# Redesigning a minibinder against an antibiotic biosynthesis monooxygenase

An exposed phenylalanine, on a strand near the C terminus, marked the binding site on this antibiotic biosynthesis monooxygenase from Microbacteriaceae. Beside it lay a hydrophobic stretch of sheet with a charged rim, which a 64-residue minibinder covered with two helices. The structures and all effects on binding described here are a prediction model's guesses, presumably reasonable but never measured.

Target sequence: MFLTIARYTISAGNERTVLELVSELEAASREEEGCISFDAYLKTGDAQQLVLLERYESAAAFETHRASPHFERLVLGRIVPLLAARTVESFTLPEV

Starting binder: GVHVDEENGVLYDEDGNPPESEDDFFRYLALALDFFASPEAFRDFSTRAYRNFRRRQRERARRR

The predicted pose of the binder on its target:
């Protein structure tokens, strides 16, 4: 399983807009064949901090996600300009 | 919130219950993110905790 953690620091005043865009991103990403799950979590008491936890069947499935029209349109075209910071970390979890 | 037992590589909810499904495991893991001071610490814990979770799930399935 390929796990990806995205941390968004949302620029002040853009919180609702980013949450709406992330909801659209979740819906589109969950339709990808290799996406196991895609979920967003808000930190209690901090509306600017958003964590996306993404599970893919493989690293190749994650690369397909990054190459998708919805990633380009939503993440690169709309979400990223509204963020003060963005980090993405990915690693393979062992199958037992 | 969630509780992190870093020494034993386990996650619990507020009531002391471990996750029962993969969805719950990863939800608990996402909620535990701020416990870890570095990406490396988070990755190392995640790897151990997922192994422990999968072992427990296999044992539960064997008893069903």

In the binder's first helix, F26 lay against target M1, L3, L53, R55 and L93. Binder E22 and D23 formed salt bridges with target R55, as did binder D34 with target K43. The second helix ran over the phenylalanine, target F91, toward target V96. Each round made substitutions in the parent, meaning the best binder so far.

Round 1. R43L replaced a second-helix arginine that rested on target F91. The substitution was predicted to destabilize the complex and was discarded. The leucine could not be placed with confidence, so its contacts offered no explanation. Arginine can lay its long, charged side chain along an aromatic ring, which leucine may have imitated poorly.

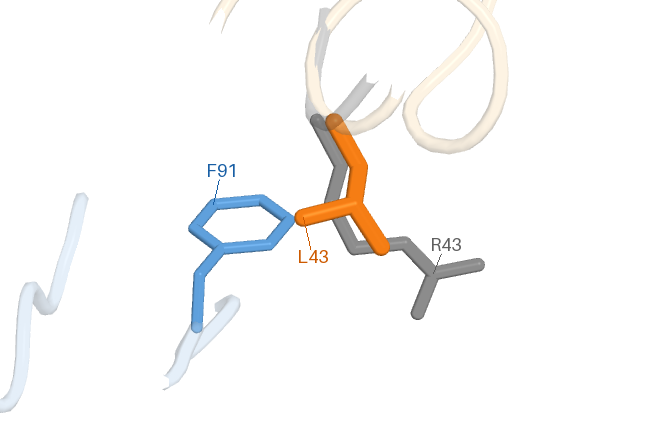
R43L beside target F91, with the old side chain in gray, the new one in orange and the target in blue. Only one of the repeated predictions is pictured each time, with dashes for its possible hydrogen bonds; the text counts only contacts that most of the models share.

Round 2. S46T added a methyl group to a second-helix serine that also touched target F91. This was predicted to stabilize the complex, and the variant became the parent. T46 reached target L93 as well as F91, probably filling a small hydrophobic gap. The gain came despite lost first-helix contacts with target R7, Y41 and L53.

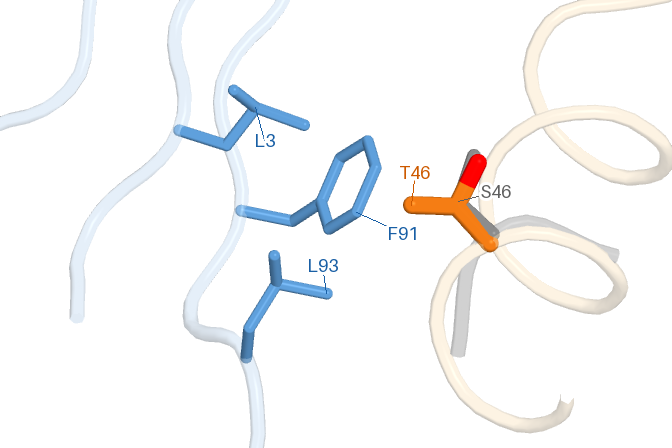
S46T with target L3, F91 and L93.

Round 3. R58A shortened an arginine late in the second helix that only grazed target V96. Predicted stability hardly moved, and the parent stayed. A58 had no lasting contact, and binder L33 slipped off target I5. The arginine side chain had apparently contributed little.

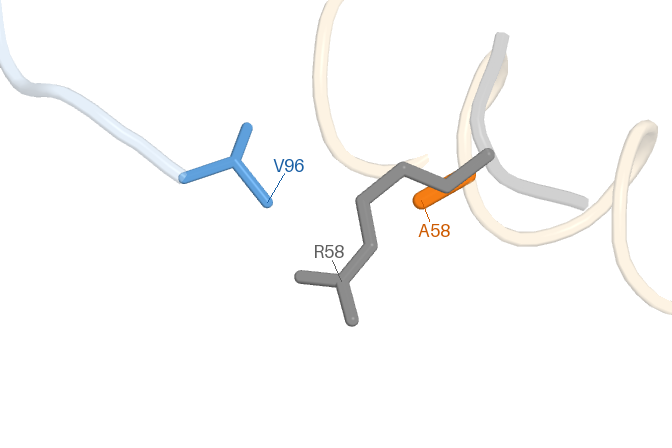
R58A near target V96.

Round 4. F42L and T47I changed the second helix, where F42 had touched target I5 and F91, and T47 had met target P94. Together they were predicted to stabilize the complex, and both were carried forward. Binder L42 kept only target I5, while I47 took up contact with target F91, and binder A30 regained target L53. Isoleucine plausibly gave the ring a good nonpolar partner, although neither substitution was tested alone.

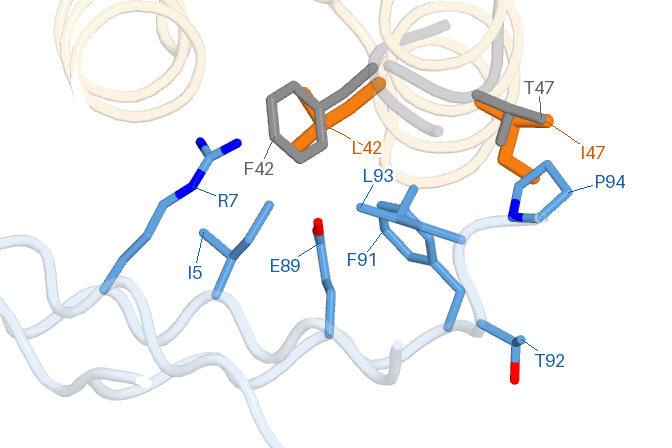
F42L and T47I among target residues including I5, F91 and P94.

Round 5. L29I and L33Y altered the first helix, where L29 had brushed target L3 and L33 had lain against target I5 and V51. The prediction was a destabilized complex, so neither was kept. I29 met target L53. Y33 retained the leucine's partners, added target R7 and hydrogen-bonded to target T87, while binder D34 paired with target R7. The extra contacts did not explain the loss; perhaps tyrosine was too bulky, or the β-branched isoleucine suited its helical position poorly.

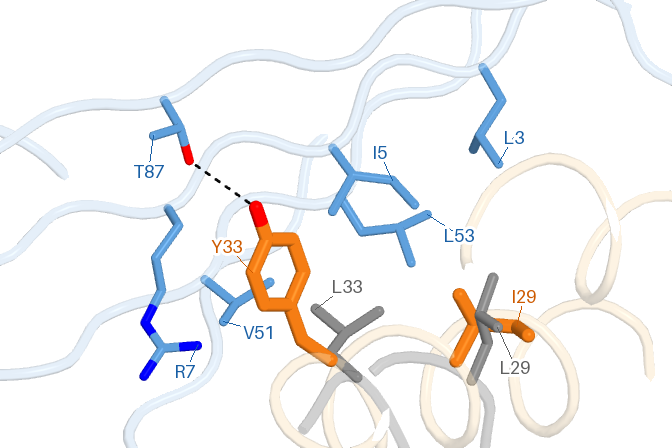
L29I and L33Y with target L3, I5, R7, V51, L53 and T87.

Round 6. Y50W enlarged a second-helix aromatic residue that sat against target M1 and L93. The complex was predicted to be about as stable as before, and the parent kept its tyrosine. W50 held the same partners, reached target P94 and hydrogen-bonded to its backbone. Such a bond may gain little when it merely replaces one with water.

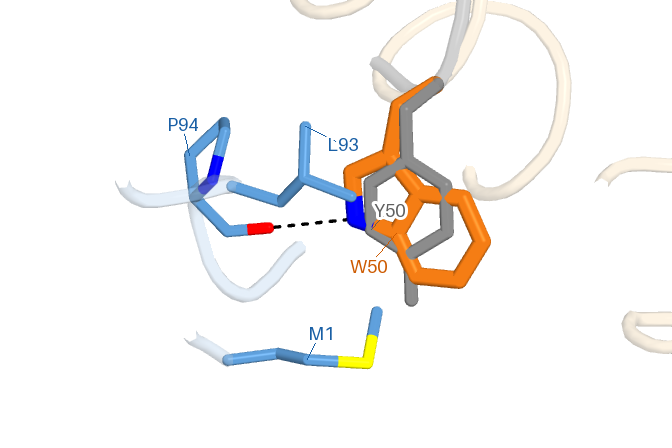
Y50W with target M1, L93 and P94.

Round 7. R27E and R43P replaced an arginine in each helix, the first leaning on target Y41 and the second on target F91. The pair was predicted to destabilize the complex greatly and was dropped. Both new residues kept those partners, and binder D34 gained packing against target K43, so the contacts revealed little. Proline lacks the amide hydrogen that a helix uses and was a likely culprit, but the charge reversal could also have mattered.

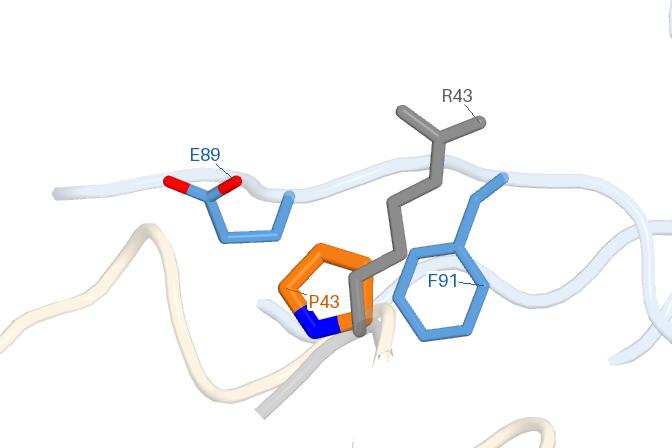
R43P with target E89 and F91.

Round 8. L33V and R51V put a valine in each helix. L33 had contacted target I5 and V51, whereas binder R51 had only skimmed target P94. Predicted to stabilize the complex, this combination became the parent. V33 settled against target R7 and V51, binder D34 gained a salt bridge to target R7, and binder V51 just reached target P94 and V96. The shorter side chain at 33 may have made room for the charge pair, though that bridge had also appeared in round 5 and the credit could not be divided.

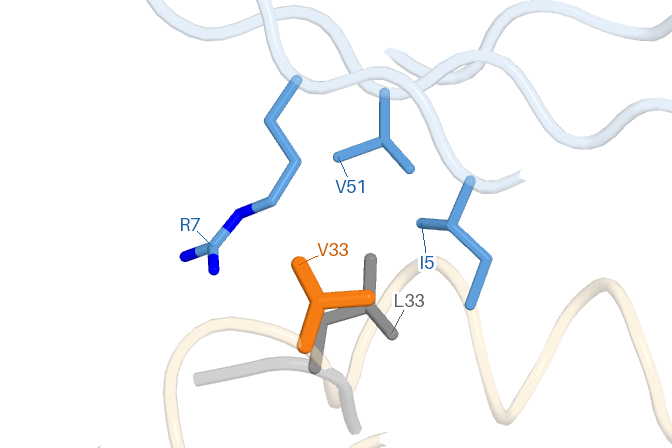
L33V with target I5, R7 and V51.

Round 9. F36P changed a residue in the loop between the helices that had no persistent contact with the target. It was predicted to destabilize the complex, and the parent stood. P36 made no steady contact either, but binder V33 lost target V51 and binder D34 lost its bridge to target R7. Proline may have reshaped the loop and shifted the end of the first helix.

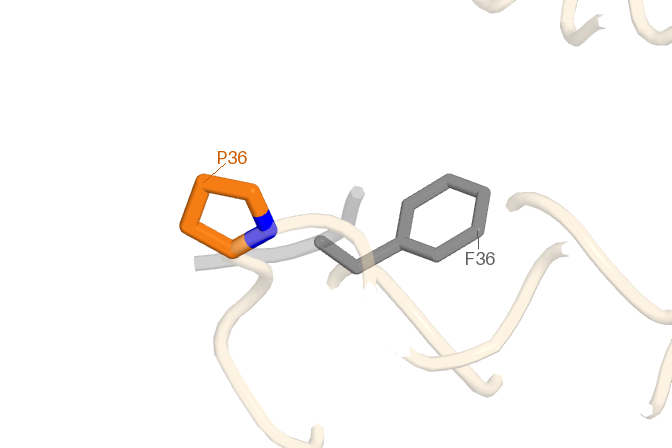
F36P, with no target residue near enough to draw.

Round 10. A30Y and R54M came together. In the first helix, A30 had nestled against target Y41 and L53; in the second, R54 had touched target V96 and hydrogen-bonded to its backbone. A large destabilization was predicted, and both were set aside. Y30 contacted target Y41 and V51 and bonded to the backbone of target L42, but left target L53, while binder R27 lost target Y41. M54 touched target V96 without the hydrogen bond, and binder V51 moved onto target P94. Crowding at position 30, the missing bond or both could have been responsible.

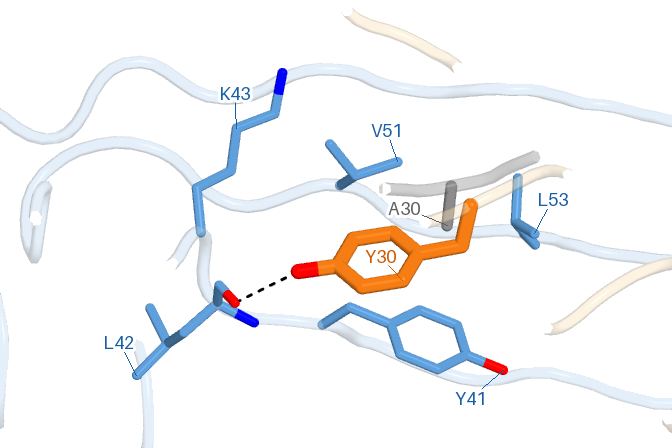
A30Y with target Y41, L42, K43, V51 and L53.

Round 11. H3R replaced a histidine in the binder's first strand that had no regular partner on the target. It was predicted to leave stability essentially unchanged and was not adopted. R3 found no partner either, presumably because this position lay outside the interface.

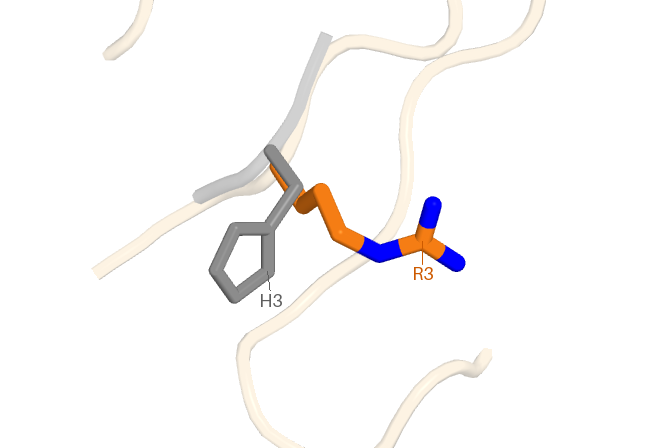
H3R, with no target residue close enough to show.

Round 12. L31E, at a first-helix leucine that grazed target K43, was combined with Y50W, at the tyrosine touching target M1 and L93. The predicted effect was neutral, so the parent remained. E31 made a backbone hydrogen bond with target K43, W50 again added packing and a hydrogen bond at target P94, and binder L29 met target L53. These additions, mostly at the rim, may have been too exposed to count for much.

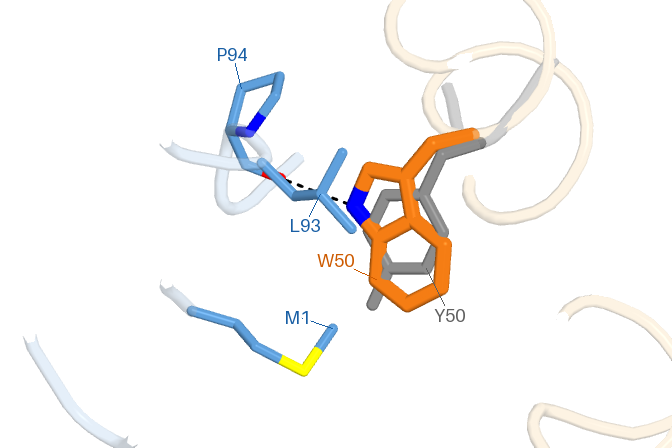
Y50W beside target M1, L93 and P94.

Round 13. V33A and Y50L shrank a side chain in each helix. V33 had rested on target R7 and V51, and Y50 on target M1 and L93. The complex was predicted to be strongly destabilized, and the variant was abandoned. A33 made only a backbone hydrogen bond with target R7, and L50 kept only target L93. Binder L29 gained target I5, but the bridges from binder E22 to target R55 and binder D34 to target R7 vanished, and binder I47 left target F91. Removing bulk from both helices probably loosened the whole interface.

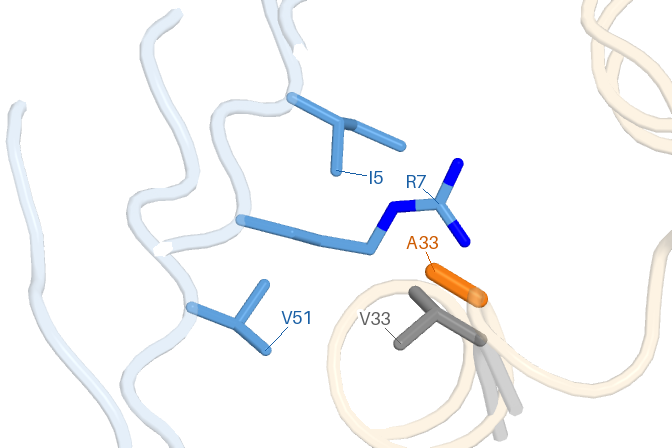
V33A with target I5, R7 and V51.

Round 14. V10I, at a second-strand valine with no steady target contact, accompanied Y50W, at the tyrosine lying on target M1 and L93. They were predicted neither to stabilize nor to destabilize the complex appreciably, and the parent was retained. I10 stayed off the target, while W50 repeated its added contacts with target P94. Tyrosine seemed already to supply what that patch needed.

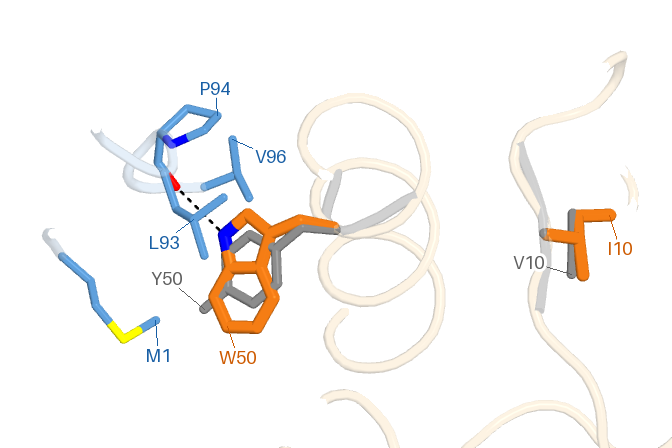
V10I and Y50W, with target M1, L93, P94 and V96.

Round 15. R27W and T46W introduced a tryptophan into each helix, where R27 had touched target Y41 and T46 had touched target F91. They were predicted to destabilize the complex severely and went no further. W27 stayed on target Y41, W46 spread across target L3, F91 and L93, and binder D34 gained packing on target K43. However, binder I47 lost target F91, and binder R58 lost a hydrogen bond to the backbone of target V96. A space that suited threonine may have been overfilled, though W27 could have shared the blame.

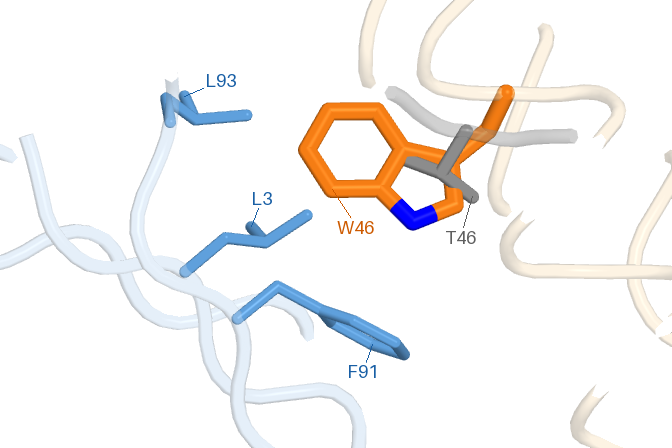
T46W with target L3, F91 and L93.

Round 16. A37P changed an alanine in the loop between the helices that made no lasting target contact. Little change in stability was predicted, and the parent was kept. P37 likewise stayed clear of the target. The contrast with F36P suggested that tolerance for proline depended on the exact loop position.

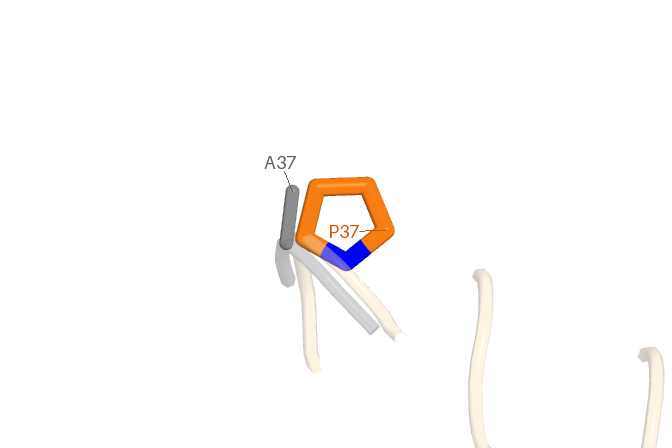
A37P, with no target residue within drawing range.

The best design was the parent established in round 8, carrying L33V, F42L, S46T, T47I and R51V. It was predicted to form a far more stable complex than the starting binder, with a confidently modelled interface.

Final binder: GVHVDEENGVLYDEDGNPPESEDDFFRYLALAVDFFASPEALRDFTIRAYVNFRRRQRERARRR

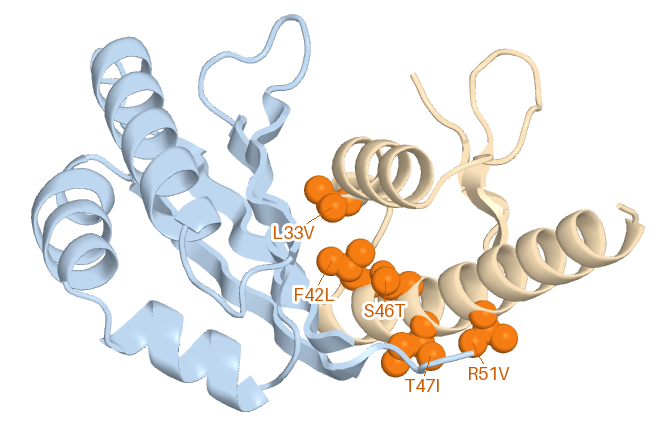
The whole final complex, with the target in pale blue, the binder in pale orange and the side chains that differ from the start as orange spheres.

For this target, the predictions favored a closely fitted nonpolar center. Binder F26, never varied, covered the patch around target L3 and L53. Medium-sized side chains served elsewhere: V33 against target R7 and V51, binder L42 on target I5, and T46 and I47 alongside R43 around target F91. Of the retained substitutions, only S46T was shown to help on its own. A small residue appeared to suit binder position 30, facing target Y41 and L53, while either tyrosine or tryptophan suited position 50, over target M1 and L93.

At the rim, the favored design set acidic E22 and D23 against target R55, and D34 against target R7 and K43. Binder R27 leaned on target Y41, and binder R54 and R58 bonded to the backbone of target V96, although R58 had seemed dispensable in an earlier parent. The predictions disfavored leucine at binder position 43 and proline at 36. With less certainty, because the substitutions came in pairs, they also argued against proline at 43, large aromatic rings at 30, 33 or 46, and shrinking 33 and 50 together.